# Fitting a β-sheet against a cytochrome c

How does a small protein grip a surface where greasy side chains lie among charged ones? Covering the nonpolar groups can pay, but burying a charge without a partner is costly. That is the problem at this helical site on a cytochrome c from a Gemmatimonadales bacterium.

Here is the target: MSASRAKFLIPGALLLTLGLTACDSGMDEAALEARLGEMQAELEDRFTPGLHTLMVDLGVRHANLWFAGEAGNWPLADYMVHELEELVEEIEELHPMYREIRVAELIGEMTHPAIEDLEDAVDAGDLAAFQRAYDDLTVACNACHIASDKAELVIQRPTAPVSTNLRFTPER

And here is our starting minibinder, 78 residues long: MIEEKIKKLKIDLEKVEKLPTGSAIRYSDDDGLIVYAFKNKKGYAFYAYDRDDKGKNLQLYKARKEGDKLVLEEIKKV

Modelled complex:
Amino acid sequence: MSASRAKFLIPGALLLTLGLTACDSGMDEAALEARLGEMQAELEDRFTPGLHTLMVDLGVRHANLWFAGEAGNWPLADYMVHELEELVEEIEELHPMYREIRVAELIGEMTHPAIEDLEDAVDAGDLAAFQRAYDDLTVACNACHIASDKAELVIQRPTAPVSTNLRFTPER
Amino acid sequence: MIEEKIKKLKIDLEKVEKLPTGSAIRYSDDDGLIVYAFKNKKGYAFYAYDRDDKGKNLQLYKARKEGDKLVLEEIKKV
Repeated sequence: MSASRAKFLIPGALLLTLGLTACDSGMDEAALEARLGEMQAELEDRFTPGLHTLMVDLGVRHANLWFAGEAGNWPLADYMVHELEELVEEIEELHPMYREIRVAELIGEMTHPAIEDLEDAVDAGDLAAFQRAYDDLTVACNACHIASDKAELVIQRPTAPVSTNLRFTPER
Repeated sequence: MIEEKIKKLKIDLEKVEKLPTGSAIRYSDDDGLIVYAFKNKKGYAFYAYDRDDKGKNLQLYKARKEGDKLVLEEIKKV
């Protein structure tokens, strides 16, 4: 209500009139809670990776997953599907909104069914089902990019793994 | 035809019209059709993909309601 922005002024004598003892009791709990909230928000802002950074990582995971499934390395594919799902969930948590785009709702609606189908295909060791679910995921990536006015970001089956030092062929 | 498959889904247009801007709903059938109904500041549209159709691409449709009918206008690649 009062819109006056009183600067913190230090005429110490004025602060001594009445408020000294009344200022230090349970009334500080709200101020402390507000300060803890500000500190938490500052830490979260400082250490939260941007949406673009997470999407680059998601692209790496998407690309590498293809080659694990193609090699029939189902333990590696299982690991990579779960890592891909975990990153999608992290994006939903850390960047629920981007401008007017409801990223969490959009990515969840578009990608989770394909990820579930990927998990099922990998659990079954079914290459044909894997390829189909992978293509569904790739379509979901592109649908989200188009819906977000980023149609220039076109995702496709990769032609080479991103992690050139990762062994995709199964162990003996 | 993918448009015929979309109409068979009987998508609830009132639910789509009430979508928050920047959100979407996924619809699918047993015949390999997937439709993403989304809304942005330009209106609402459907991205449709028939995963059983060889050579298929994700196809974008502008959608509107005329009375109780769904009217689809195919928009070429965005």

The binder lays its strands across the target's helices, while its T21 and G22 hydrogen-bond to the target's loop residue R102. Every structure and binding change we discuss is computed by a model, not measured.

## 1. S23N and V78K

On the binder's first strand, S23 grazes the target's R102, E105 and L106. At the chain's end, V78 rests on the target's I146.

The model suggests that these swaps leave affinity lower than before. It finds no convincing pose, so we cannot read new contacts. Lysine may cover I146 poorly, but either swap could be responsible. We keep the starting design.

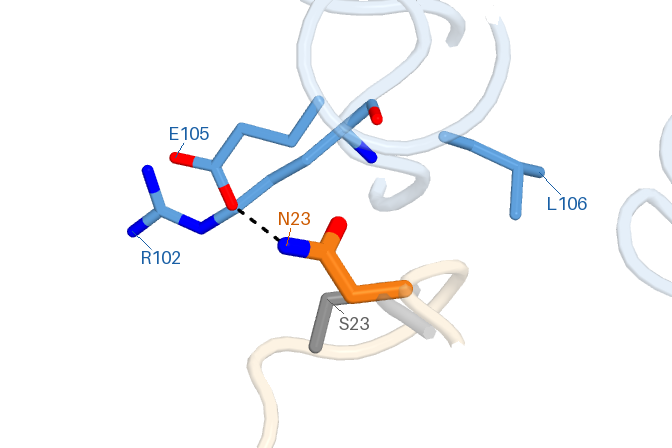
S23N beside the target's R102, E105 and L106, with the old side chain gray, the new one orange and target residues blue. Throughout, dashed lines are the polar contacts of just the one model drawn; some don't hold up in repeat predictions, and the text doesn't count them.

## 2. K41A and Y49M

The binder's loop residue K41 brushes the target's E100, and Y49, on strand 3, lies against the target's V139.

With both swaps present, predicted binding is diminished, and the pose is uncertain. Perhaps flexible methionine cannot replace a flat ring, though losing lysine's charge may also matter. The starting design stays.

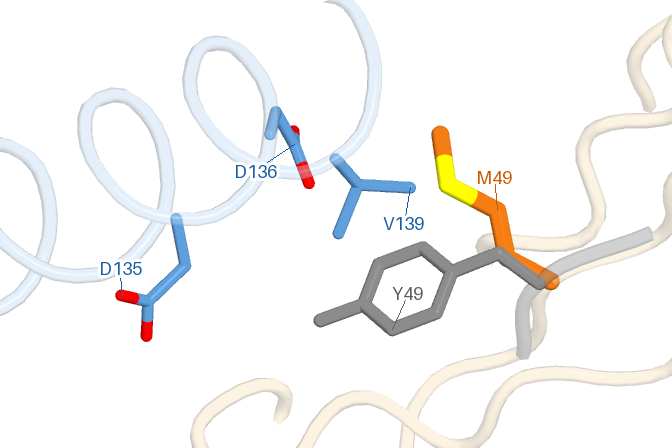
Y49M near the target's D135, D136 and V139.

## 3. D29S, K42E, Y47F and K56N

The binder's Y47, on strand 3, covers the target's A143, I146 and A147. Its K42 skims the target's D149, while D29 and K56 make no lasting contact.

Following these swaps, the target is predicted to be bound far better. F47 keeps the contact with I146, N56 hydrogen-bonds to the target's R157, and S29 and E42 stay clear. Elsewhere, the binder's A24 reaches L106 and its L58 reaches D135 and T138, while its Y36 loses a hydrogen bond to M110's backbone.

Removing a lysine near R157 may help, but no swap is isolated. All four carry forward as the best design so far.

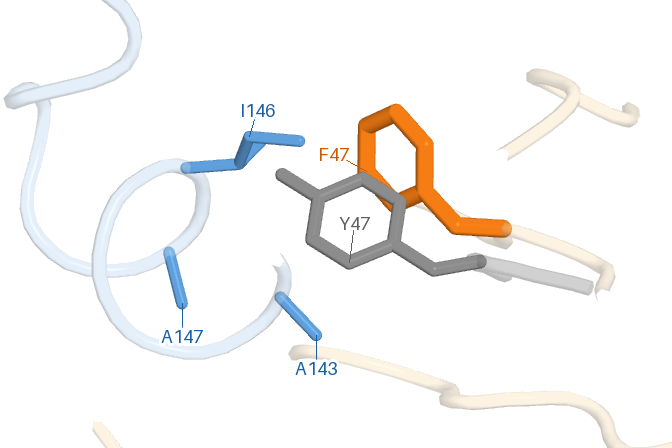
Y47F beside the target's A143, I146 and A147.

## 4. R26M and F38R

On strand 1, the binder's R26 makes a backbone hydrogen bond to the target's E109 and leans on P113. On strand 2, F38 covers the target's M110, A143 and A147.

Once these swaps are introduced, the modelled interaction weakens sharply, and no reliable pose emerges. Putting arginine's charge on that nonpolar patch is a plausible cause, although R26M may contribute. We drop both.

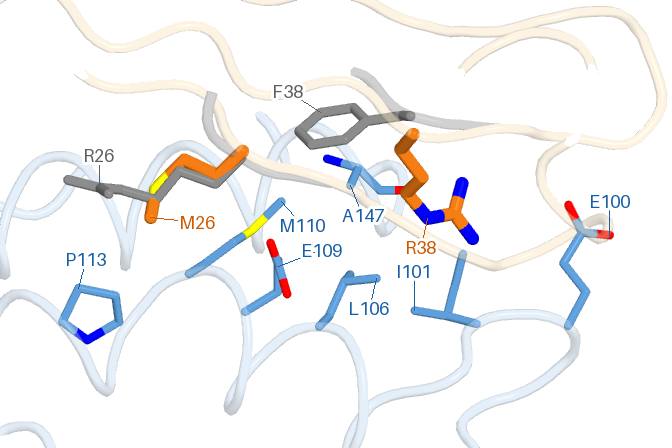
F38R and R26M, laid onto the earlier design's pose, near the target's E109, M110, P113 and A147.

## 5. Y49L and L60E

The binder's Y49 now hydrogen-bonds to the target's D136 as well as touching V139. L60, on strand 4, sits against the target's V139, N142 and A143.

The predicted outcome is a large loss of binding, with no dependable pose. Leucine cannot offer tyrosine's hydroxyl, and glutamate brings charge to a mostly nonpolar spot, so both swaps are suspects. Neither stays.

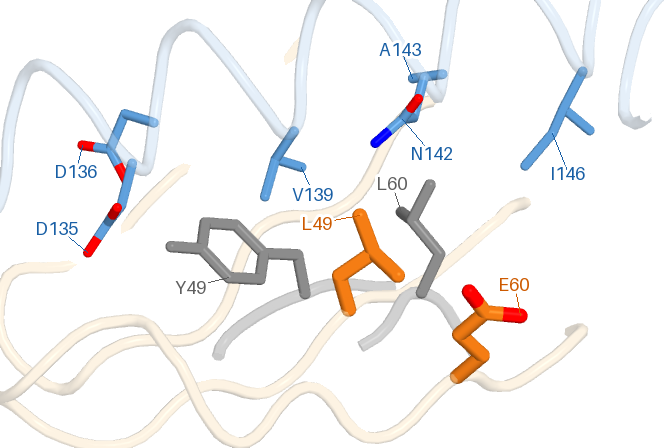
L60E and Y49L near the target's D136, V139, N142 and A143.

## 6. F38H and Y49I

We return to two binder rings: F38, over the target's M110, A143 and A147, and Y49, over D136 and V139.

The model suggests that this pair leaves affinity far lower, and it cannot settle on a pose. Histidine is smaller and more polar than phenylalanine, while isoleucine has neither ring nor hydroxyl. Either might loosen the fit, and both are discarded.

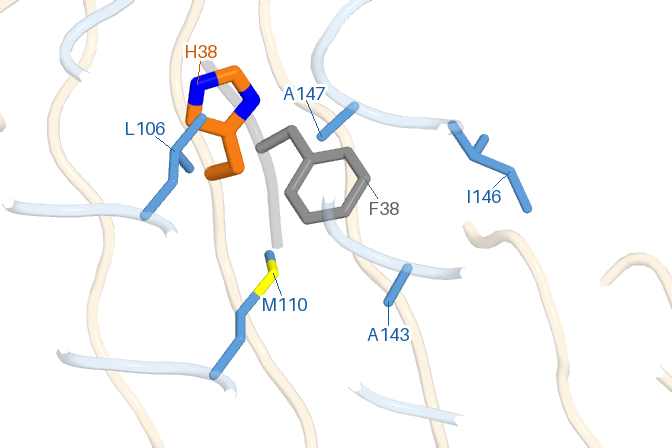
F38H near the target's L106, M110, A143 and A147.

## 7. L58T and V78A

The binder's L58, on strand 4, spans the target's D135, T138 and V139. V78 has no persistent contact in the best design so far.

With these swaps, predicted binding is greatly diminished, and the placement is unresolved. Shorter, more polar threonine may leave V139 uncovered, though V78A could affect the binder's own fold. We keep neither.

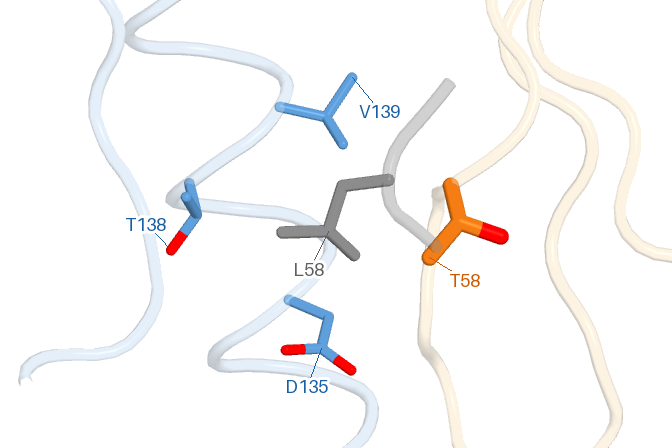
L58T, laid onto the earlier design's pose, beside the target's D135, T138 and V139.

## 8. A24R, R26N, Y36W and K41R

The binder's A24 touches the target's L106, and R26 meets E109 and P113. Y36, on strand 2, covers M110 and A143, and K41 forms a salt bridge with E100.

Following these swaps, the target is expected to be bound far worse. No trustworthy pose appears. Arginine may crowd the space alanine occupied, but four swaps leave the cause open. The variant is set aside.

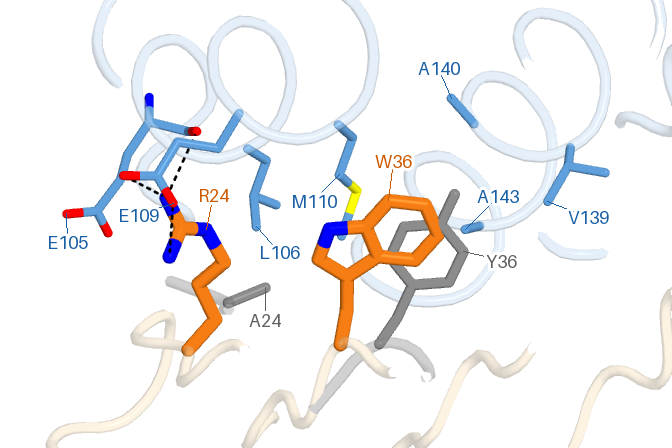
Y36W and A24R near the target's L106, E109, M110 and A143.

## 9. T21D, Y36L, Y49E and L58W

The binder's T21 makes a backbone hydrogen bond to the target's R102. Y36 covers M110 and A143, Y49 bonds to D136, and L58 lies along D135, T138 and V139.

Once these swaps are made, the computed interaction weakens greatly, leaving no clear pose. Glutamate near D136 could be repelled, and two aromatic rings are gone, but we cannot apportion blame. Nothing carries forward.

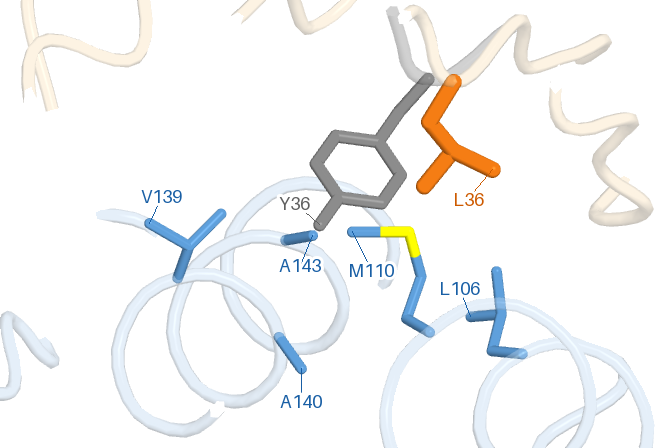
Y36L near the target's M110, A140 and A143.

## 10. Y36W, F38W, K41R and D52E

The binder's Y36 and F38 share the target's M110 and A143, with F38 also reaching A147. K41 pairs with E100, and D52 has no regular partner.

The predicted outcome is a loss of binding. W36 adds contacts with V139 and A140, but W38 retains only A147. R41 preserves the salt bridge, and E52 remains free. The binder's A24 leaves L106, and its L58 leaves T138. Neighboring tryptophans may be too bulky to seat together, so extra contacts need not mean a better fit. We pass on this variant.

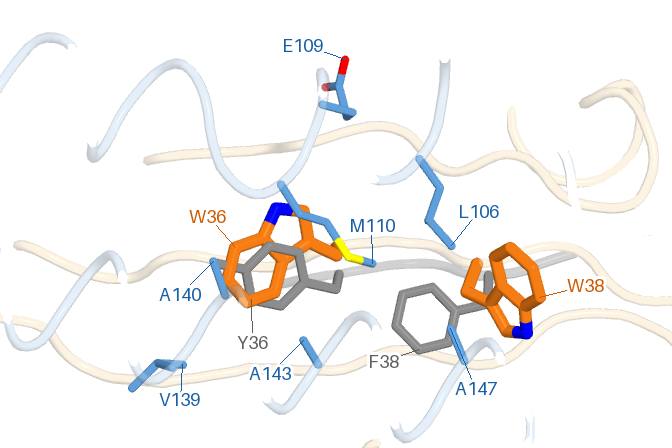
Y36W and F38W near the target's M110, V139, A140, A143 and A147.

## 11. A24L and R26Q

Both swaps lie on the binder's first strand, where A24 touches the target's L106 and R26 meets E109 and P113.

The model suggests that they leave affinity much lower, and it offers no credible pose. As with arginine earlier, a larger residue at 24 may not fit. However, both variants also replace R26. These swaps are dropped.

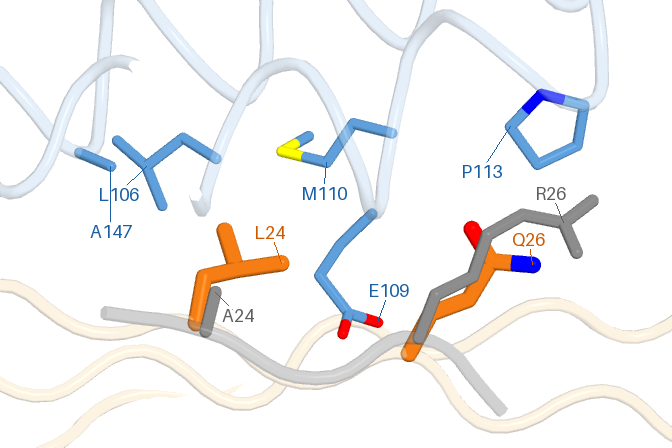
A24L and R26Q near the target's L106, E109 and P113.

## 12. F47Y and N56I

The binder's F47 rests on the target's I146, and N56 hydrogen-bonds to R157.

With these swaps, predicted binding is essentially unaffected. Y47 touches V139, N142, A143 and I146, while I56 meets D135. The binder's Y36 regains its bond to M110's backbone, but T21 loses its bond to R102.

Gains and losses may cancel. It seems that neither F47 nor N56 is indispensable, though we retain both.

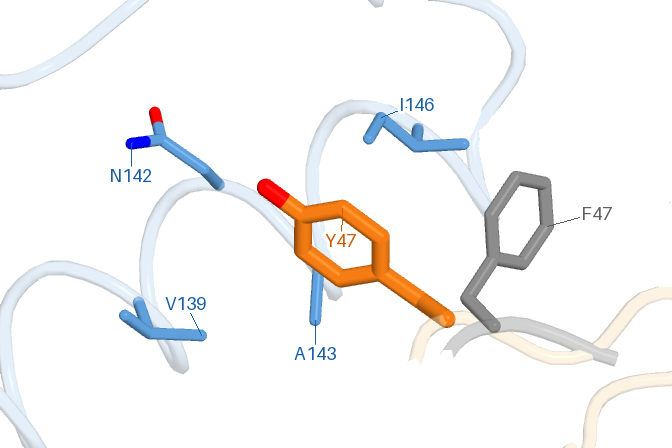
F47Y beside the target's V139, N142, A143 and I146.

## 13. I25R, Y36M, K41R and L60K

The binder's I25 grazes the target's E109, Y36 covers M110 and A143, K41 pairs with E100, and L60 meets V139, N142 and A143.

Following these swaps, the target is predicted to be bound worse. M36 and R41 keep their predecessors' partners, and R25 only skims the surface. K60 loses steady contact, and the binder's L58 shifts toward A143. Losing nonpolar cover at 60 may explain the decline. The best design so far stands.

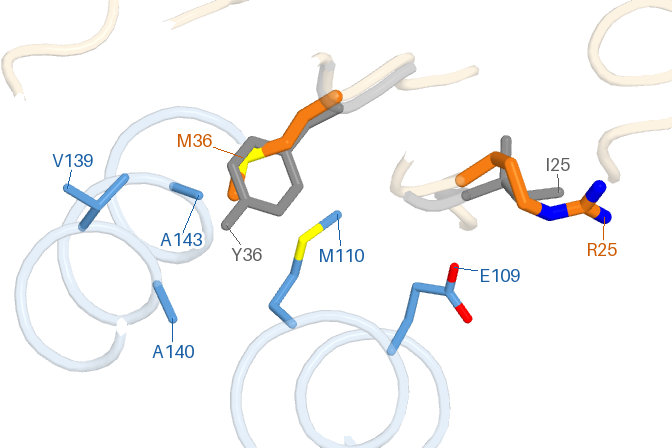
Y36M and I25R near the target's E109, M110 and A143.

## 14. G55P and L60V

In a binder loop, G55 lightly touches the target's D135 and R157. L60 again lies against V139, N142 and A143.

Once these swaps are introduced, the modelled interaction strengthens greatly. P55 rests on D135, and V60 on I146. The binder's F47 gains A143 and A147, and L58 trades D135 and T138 for N142, while A24 leaves L106.

Proline may stiffen the loop, and compact, strand-friendly valine may let the sheet settle differently. We cannot separate their effects. Both join the best design so far.

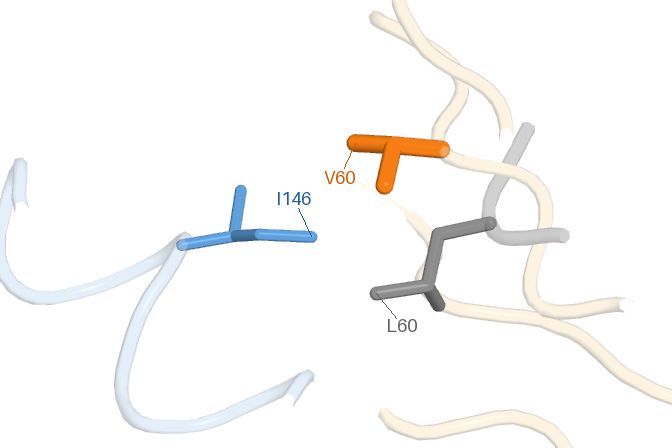
L60V beside the target's I146, with the old binder laid onto the new pose.

## 15. R26A and Y36I

The binder's R26 bonds through backbone to the target's E109 and leans on P113, while Y36 lies on M110.

The predicted outcome is a large loss of binding. A26 preserves the backbone bond and touches E109, but leaves P113. I36 still meets M110, and the binder's S23 gains a hydrogen bond to E105.

These modest changes hardly explain so large a drop. Arginine's reach or tyrosine's broad face may matter. We keep neither swap.

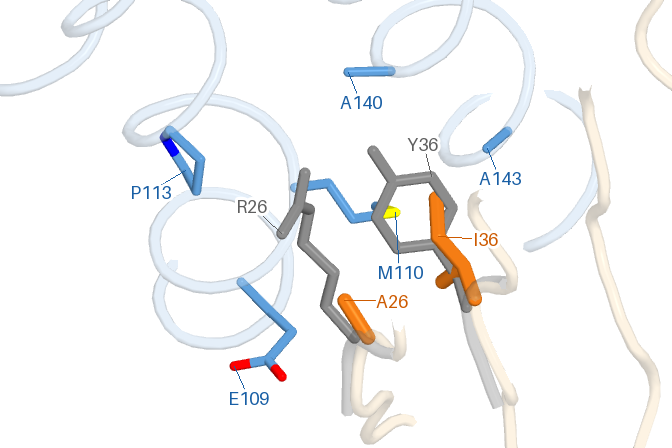
Y36I and R26A near the target's E109, M110 and P113.

## What this target asks of a binder

The best design overall is variant 14, carrying D29S, K42E, Y47F, G55P, K56N and L60V. It has a confidently modelled interface and is predicted to bind far better than the start.

Its sequence is: MIEEKIKKLKIDLEKVEKLPTGSAIRYSSDDGLIVYAFKNKEGYAFFAYDRDDKPNNLQVYKARKEGDKLVLEEIKKV

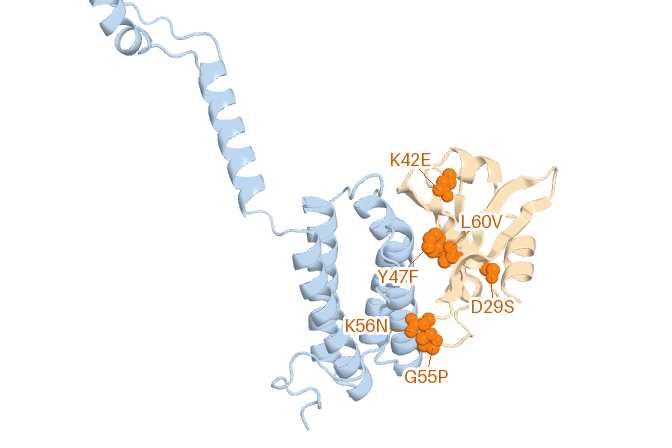
The final complex, with the target pale blue, the binder pale orange and side chains that differ from the start as orange spheres.

The predictions favor a nonpolar center built from the binder's sheet. Aromatic Y36 covers the target's M110, F38 covers I101, L106 and A147, and F47 covers A143, I146 and A147, where tyrosine also seems acceptable. Beside them, aliphatic L58 meets V139 and A143, and compact V60 meets I146.

Around that center, the favored design has polar anchors. The binder's T21 and G22 make backbone bonds to R102, and R26 bonds to E109 while reaching P113. Y49's hydroxyl and R51's positive charge suit the target's D136, and P55 rests on D135.

The predictions disfavor charge at binder positions 38 and 60, bulk at 24, paired tryptophans at 36 and 38, shortening L58, and replacing R26, Y36, F38 or Y49. Because every variant combines swaps, these are inferences from patterns, and each would need testing alone.